Mutational analysis of a minibinder designed against a Xanthobacter protein

The starting design is a helical minibinder of 76 residues, modelled against a carboxymuconolactone decarboxylase family protein from Xanthobacter.

Target sequence: MGKAVSRSDPFNAPIQKMLAEHIWEDVWSRSELSPKLRSIVVIAFLIALDKPEELALHLRAALGNGCSVEELREVMIQAIAYCGAPTALAAIRVSNSVLRSEIVAMREQG

Starting design: SNEIYFDSEEGLSYALLIGQMRAVHRQKVRNGELSPGDADELAELIRLAIQALNAGDYESTERYVNAYWQKLYDLQ

The two are predicted to dock like this:
Amino acid sequence: MGKAVSRSDPFNAPIQKMLAEHIWEDVWSRSELSPKLRSIVVIAFLIALDKPEELALHLRAALGNGCSVEELREVMIQAIAYCGAPTALAAIRVSNSVLRSEIVAMREQG
Amino acid sequence: SNEIYFDSEEGLSYALLIGQMRAVHRQKVRNGELSPGDADELAELIRLAIQALNAGDYESTERYVNAYWQKLYDLQ
């Protein structure tokens, strides 16, 4: 999917409609995993797939869904062991950039 | 309608996040976790994010998406 999916294209339009209107919201509406746990799962996938730009977008969502900065740190630590240091370091770099104010507040408070 | 449109990889990424926002928002409203004022403010952010996305304005899309999540974080 290097090129954008067009709504007017008869091959792509039904695919785009399914993705945009149903699949993402439907997955997140499922109650067997909380939004917090689903955010941790997404972050783990994006780290493993080496997708730092996508990861940046989901780190804010994870905080909004109830993840703490400490819990996100633990995900990064676990990624070193399972994804390798270069991949995990890319994710850590993104986290330091996106969550800078939250990390600073954590140090100043204790 | 709240129809989401995108025609780029960046737009797809935001469409995914907005779908997540809608699901989370509905759950919190159903469960009584938001005051009526907070629920309305958050719903407006979702509507603005969709409008920006549909216009291809990804800078504004990102801003509204981040504002939504920041509001939820601040409420915790």

The binder's first helix lies across target Trp24, Glu25 and Trp28 and also reaches Glu54, Leu57 and His58. Its third helix covers the target from Arg60 to Asn65, while its N-terminal loop meets target Arg7, Gln16 and Ala20.

All structures and effects described here come from comparing computed models, and none is measured. Each candidate adds mutations to the working design, the best binder found up to that point, and is judged against it.

(1) Leu12Met with Gly19Ser gives a predicted gain, and the candidate becomes the working design. Methionine rests on target Trp24 as leucine does. Glycine only grazes target Glu25, whereas serine fits against Ala20, Trp24 and Glu25 and hydrogen bonds to the Ala20 backbone. A small polar side chain may fill this space well, although the two mutations are not tested separately.

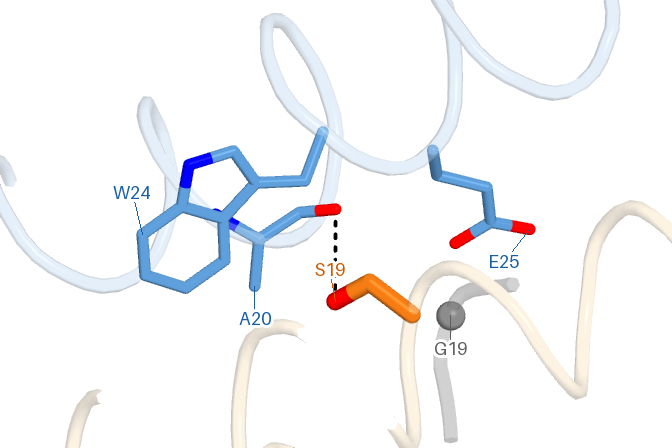
Gly19Ser beside target Ala20, Trp24 and Glu25, with the old side chain gray, the new one orange and target residues blue. These views use one predicted model apiece and draw its polar contacts as dashes; the text counts only contacts that most of the models share.

(2) Ala15Lys with Leu72Phe is expected to reduce affinity sharply, and the pair is discarded. Lysine, like alanine, only brushes target Trp24, and phenylalanine stays on target Gly64. Elsewhere, binder Ile4 and Phe6 leave target Ala20 and Trp24, and binder Gln70 loses its hydrogen bond to target Arg60. The larger side chains may disturb how the binder sits.

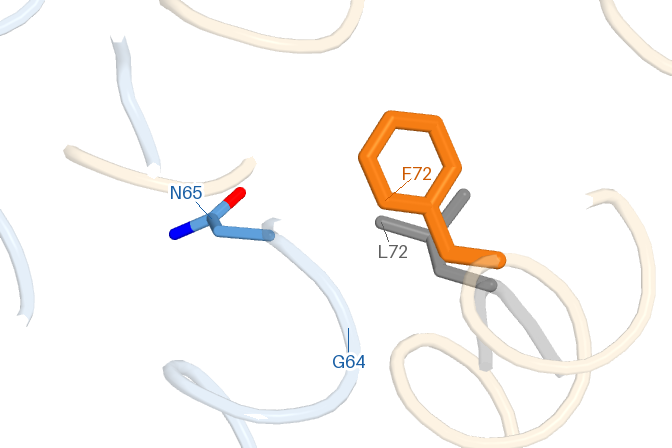
Leu72Phe with target Gly64 and Asn65.

(3) With Phe6Met and Asn54Trp, predicted affinity is lower, so neither is kept. Methionine preserves the backbone hydrogen bond to target Gln16 but not the ring's packing against Gln16 and Trp24, and binder Ile4 slips off target Ala20. Tryptophan, like asparagine, hardly reaches the target's N-terminus. Looser packing of the binder's loop is a plausible cause.

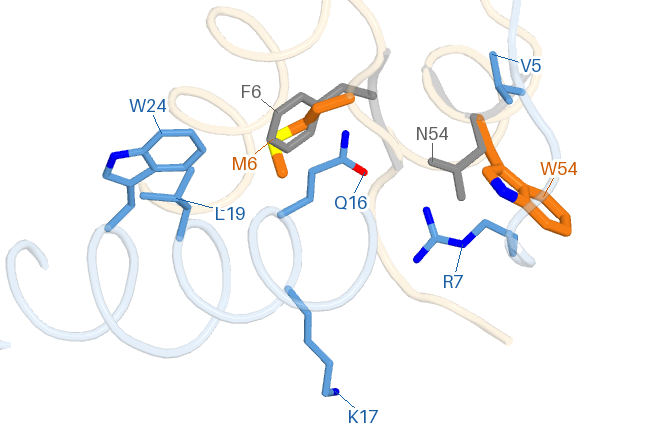
Phe6Met and Asn54Trp with target Val5, Arg7, Gln16, Lys17, Leu19 and Trp24.

(4) Leu16Lys with Gln27Arg is predicted to be advantageous, and both enter the working design. Lysine retains leucine's packing on target Trp24 and adds a salt bridge to Glu54, which gives up its hydrogen bond to binder Ser13. This suits a side chain with a hydrocarbon stem and a charged tip. Arginine keeps glutamine's contact with target Pro35 and adds a hydrogen bond to the Arg30 backbone. Either mutation could account for the gain.

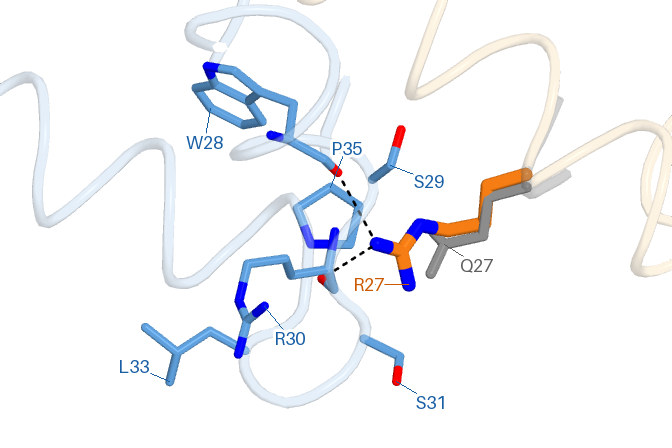
Gln27Arg with target Trp28, Ser29, Arg30, Ser31, Leu33 and Pro35.

(5) The candidate carrying Tyr14Pro and Ala23Leu ranks worse and is set aside. Proline still touches target Leu57, but it lacks the amide hydrogen used in helical bonding and may distort the first helix. Leucine retains alanine's contacts with target Trp28 and Ser29, yet both it and binder Ser19 lose touch with target Glu25, perhaps because the added bulk holds the helix away.

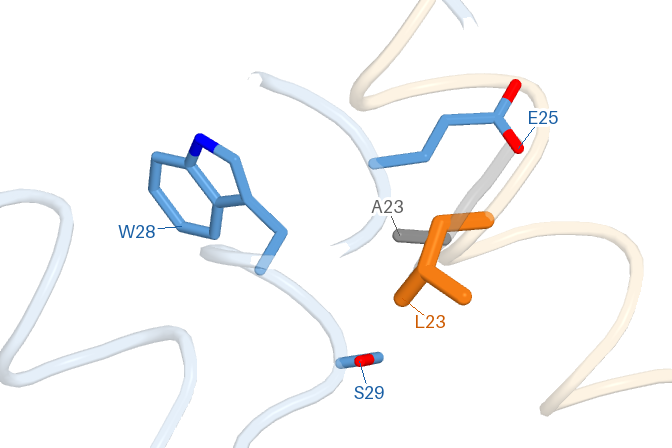
Ala23Leu with target Glu25, Trp28 and Ser29.

(6) Phe6Tyr, Val24Pro and Leu72Phe together bring a large predicted loss and are rejected. Tyrosine reproduces phenylalanine's contacts, and residue 72 remains on target Gly64. Proline gives up valine's packing on target Pro35, from which binder Arg27 also withdraws. Helix distortion is a likely contributor, but Leu72Phe also features in the steep decline of candidate 2 and may share the blame.

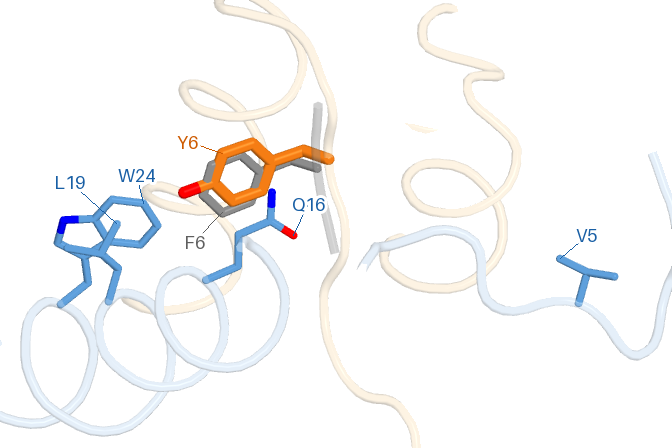
Phe6Tyr with target Val5, Gln16, Leu19 and Trp24.

(7) Glu3Asp, Phe6Ser and Ser19Ile lower predicted affinity, leaving the working design unchanged. Aspartate maintains the salt bridge to target Lys17. Serine at position 6 loses the backbone hydrogen bond to target Gln16 and the packing on Gln16 and Trp24. Isoleucine lies against target Ala20, Trp24 and Glu25 but has no hydroxyl to bond with the Ala20 backbone. Both losses could matter.

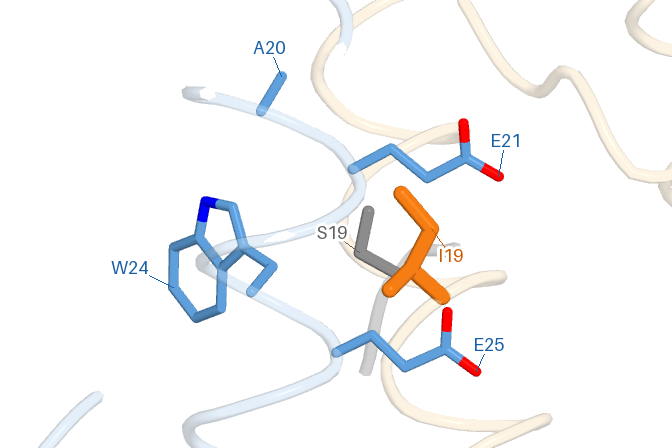
Ser19Ile with target Ala20, Glu21, Trp24 and Glu25.

(8) Leu17Ser with Arg26Met ranks about level with the working design and is not adopted. Serine surrenders most of leucine's packing on target Leu57 and His58. Methionine loses arginine's salt bridge to target Glu25 and its hydrogen bond to Ser29. The contacts do not explain why these losses cost so little.

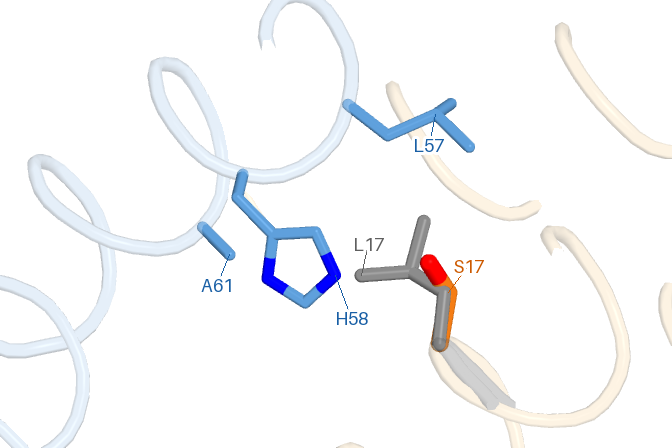
Leu17Ser with target Leu57, His58 and Ala61.

(9) The combination of Phe6Thr, Tyr14Asp and Val24Leu is predicted to be damaging and is dropped. Threonine abandons target Trp24 and scarcely meets Gln16, while aspartate loses most of tyrosine's contact with target Leu57. Leucine adds target Trp28 to valine's contact with Pro35. Replacing two aromatic rings with short polar groups probably outweighs that addition.

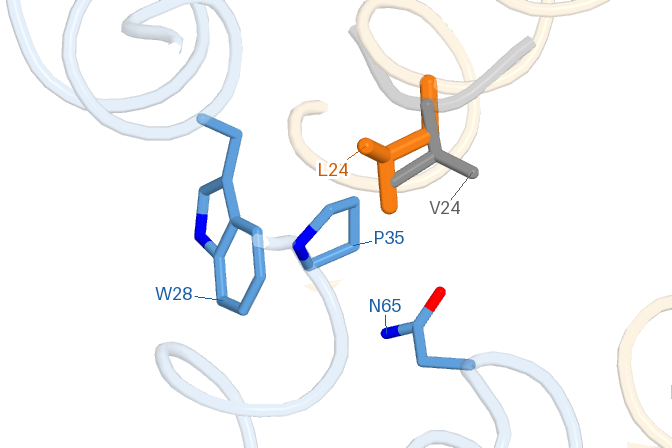
Val24Leu with target Trp28, Pro35 and Asn65.

(10) Arg22Asn and Val24Asn are predicted to be tolerated, without a gain to justify keeping them. At position 22, simple packing replaces a salt bridge to target Glu25. At position 24, asparagine leaves target Pro35 and only skims Asn65. Neither original contact appears essential.

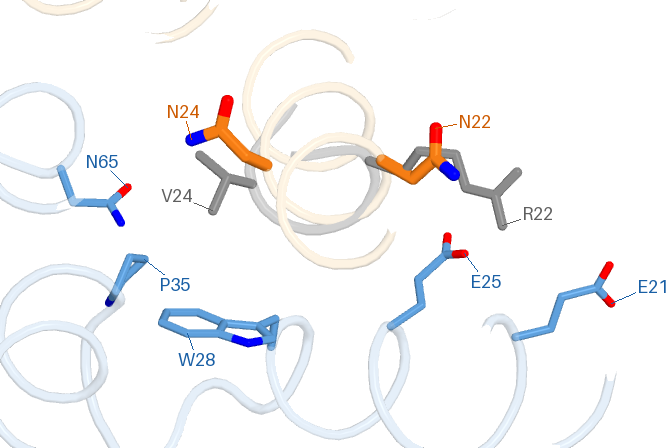
Val24Asn and Arg22Asn with target Glu21, Glu25, Trp28, Pro35 and Asn65.

(11) Predicted affinity is essentially unchanged by Glu3Phe with Ser13Ala, and the working design stands. Phenylalanine exchanges the salt bridge to target Lys17 for packing on Ala13 and Lys17, and removes a negative charge near target Glu21. These effects may cancel. Alanine sits against target Glu54 much as serine does.

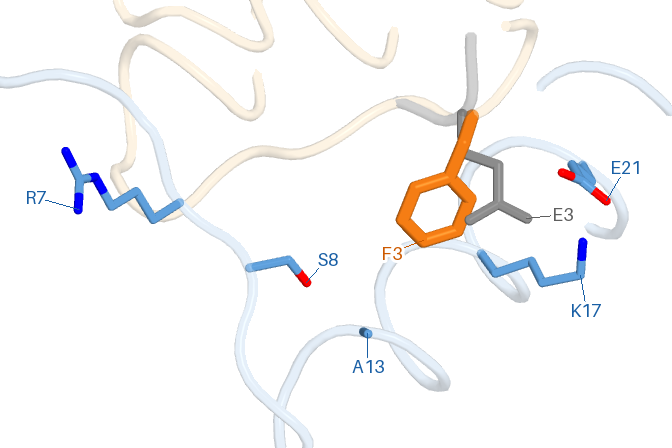
Glu3Phe with target Arg7, Ser8, Ala13, Lys17 and Glu21.

(12) Ala15Ile with Lys16Trp ranks far worse and is not retained. Isoleucine adds target Ala20 to alanine's contact with Trp24. Tryptophan stays on Trp24 and reaches target Val42, Leu46 and His58, but forfeits the salt bridge to Glu54. Meanwhile, binder Ile4 leaves target Ala20, and binder Phe6 loses both Trp24 and its hydrogen bond to target Gln16. The loop also loosens in candidate 2, suggesting that bulk at position 15 crowds it.

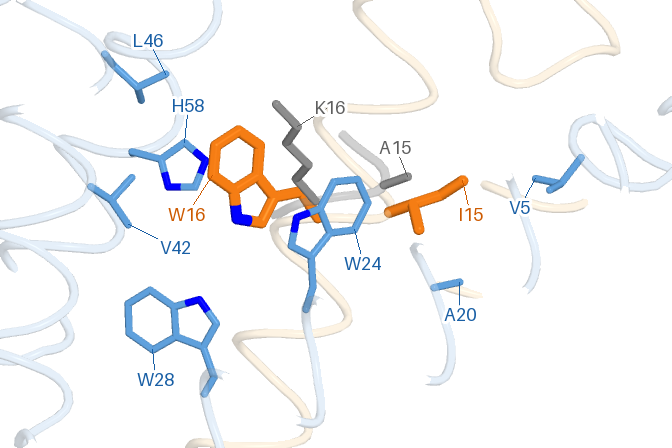
Lys16Trp and Ala15Ile with target Val5, Ala20, Trp24, Trp28, Val42, Leu46 and His58.

(13) Ser13Met, Arg26Lys and Gly56Asp are together expected to enhance affinity and are carried forward. Where serine meets only target Glu54, the longer methionine spans Glu53, Glu54 and Leu57. Lysine keeps the salt bridge to target Glu25 but not the hydrogen bond to Ser29, and residue 56 has no lasting target contact in either form. Methionine's wider packing is the likeliest explanation, though no candidate isolates it.

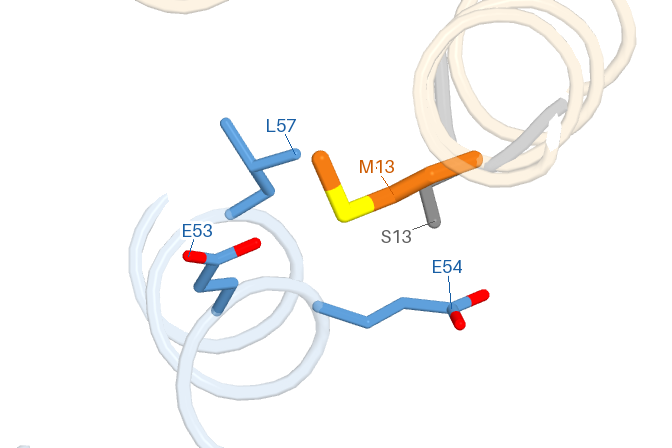
Ser13Met with target Glu53, Glu54 and Leu57.

(14) Tyr14Leu with Leu17Met makes little difference to predicted affinity and is not taken up. Leucine takes over tyrosine's contact with target Leu57, so a ring seems unnecessary there. Methionine retains target Leu57 and His58 and extends to Ala61. Together with the serine of candidate 8, this suggests that position 17 is permissive.

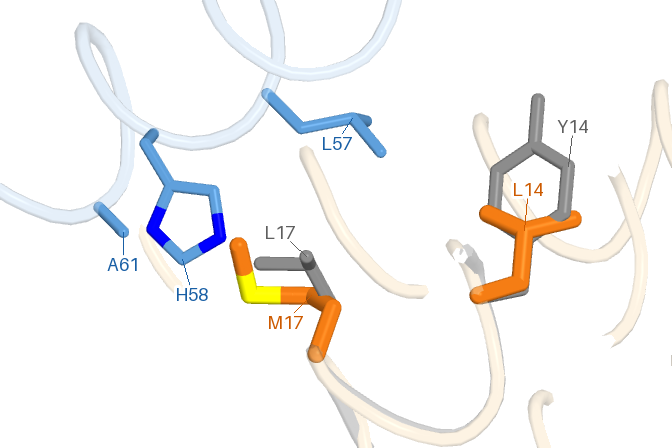
Leu17Met and Tyr14Leu with target Leu57, His58 and Ala61.

(15) Lys26Gln and Asn54Lys yield neither a predicted gain nor a loss, and both are left out. Glutamine gives up the salt bridge to target Glu25, and lysine at position 54 loses a backbone hydrogen bond to target Arg7. As in candidate 8, a charge at position 26 appears dispensable, perhaps because water competes for such a pairing.

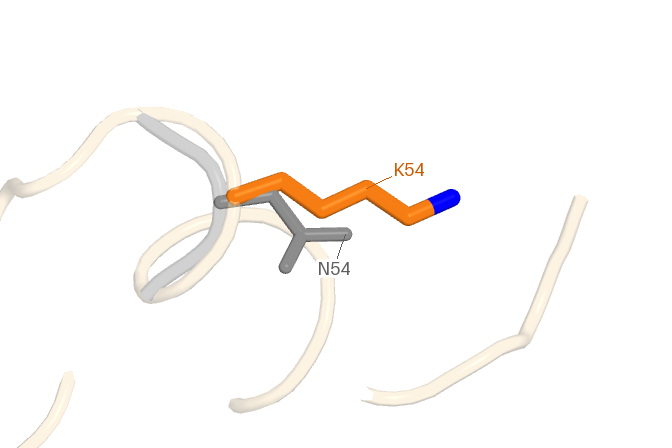
Asn54Lys, with no target residue near enough to be drawn.

(16) With Val24Ile, Arg27Gly and Asp56Ser, the ranking holds steady and the working design is retained. Isoleucine restores packing on target Pro35, which valine now barely reaches, and serine just brushes target Ser6. Glycine removes arginine's contact with Pro35 and its hydrogen bonds to the target backbone from Trp28 to Arg30. Unless isoleucine compensates, this hints that Leu16Lys supplies more of the predicted gain in candidate 4.

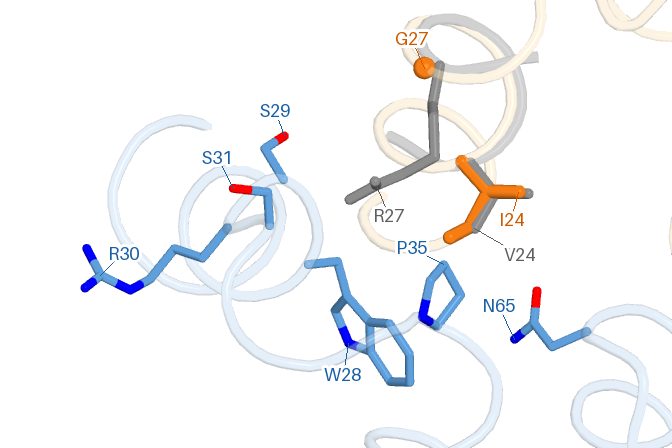
Arg27Gly and Val24Ile with target Trp28, Ser29, Arg30, Ser31, Pro35 and Asn65.

(17) Ile4Leu with Arg22Met is predicted to be neutral and is not incorporated. Leucine covers target Ala20 as its isomer does. Arginine at position 22 is by now only in marginal contact with target Glu25, and methionine is no more engaged.

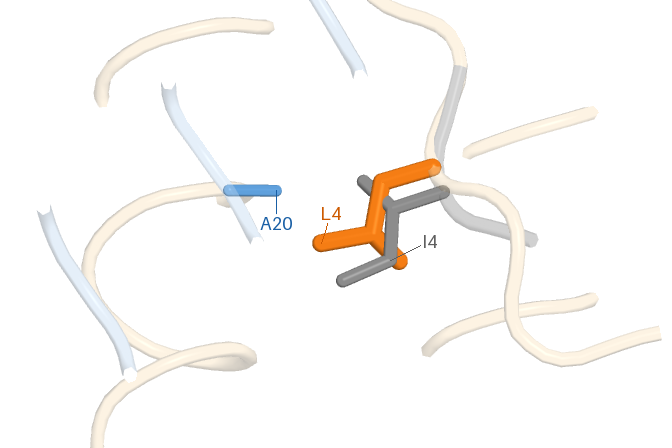
Ile4Leu with target Ala20.

The best design overall is candidate 13, which carries Leu12Met, Ser13Met, Leu16Lys, Gly19Ser, Arg26Lys, Gln27Arg and Gly56Asp. It ranks far better than the starting design, and its interface is predicted with confidence.

Final design: SNEIYFDSEEGMMYAKLISQMRAVHKRKVRNGELSPGDADELAELIRLAIQALNADDYESTERYVNAYWQKLYDLQ

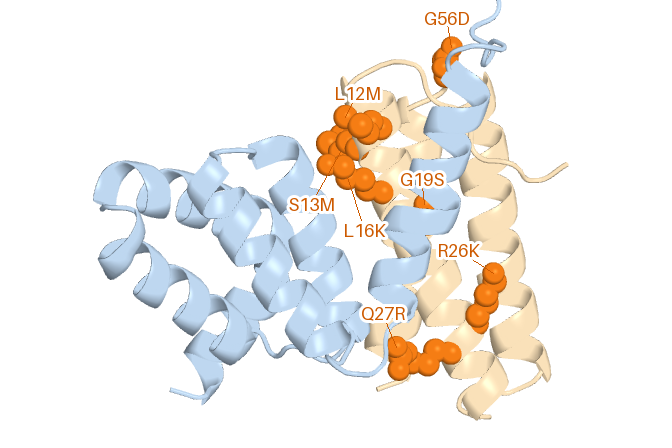
The final complex, with the target pale blue, the binder pale orange and side chains that differ from the start shown as orange spheres.

The predictions favor a binder that packs closely around target Trp24. On the binder, this means Phe6 in the loop, methionine at position 12, a small residue at 15, serine at 19 to bond with the target backbone, and lysine at 16 to lie on the ring while pairing with target Glu54. Near target Leu57, they favor methionine at binder position 13 and tyrosine or leucine at 14. Binder Ala23 fits against target Trp28, while binder Trp69, Gln70, Leu72 and Tyr73 cover the target around Arg60 and Gly64, although of these only Leu72 is varied. Binder positions 3, 17, 22, 26 and 27 appear more forgiving, despite the contacts they make.

Because mutations are always combined, the cautions are also inferences. The predictions argue against replacing binder Phe6, placing proline in the first helix or aspartate at position 14, and adding bulk at positions 15, 19, 23 or 72. They also disfavor trading the charge of binder Lys16 for a large aromatic ring, even one that touches more of the target.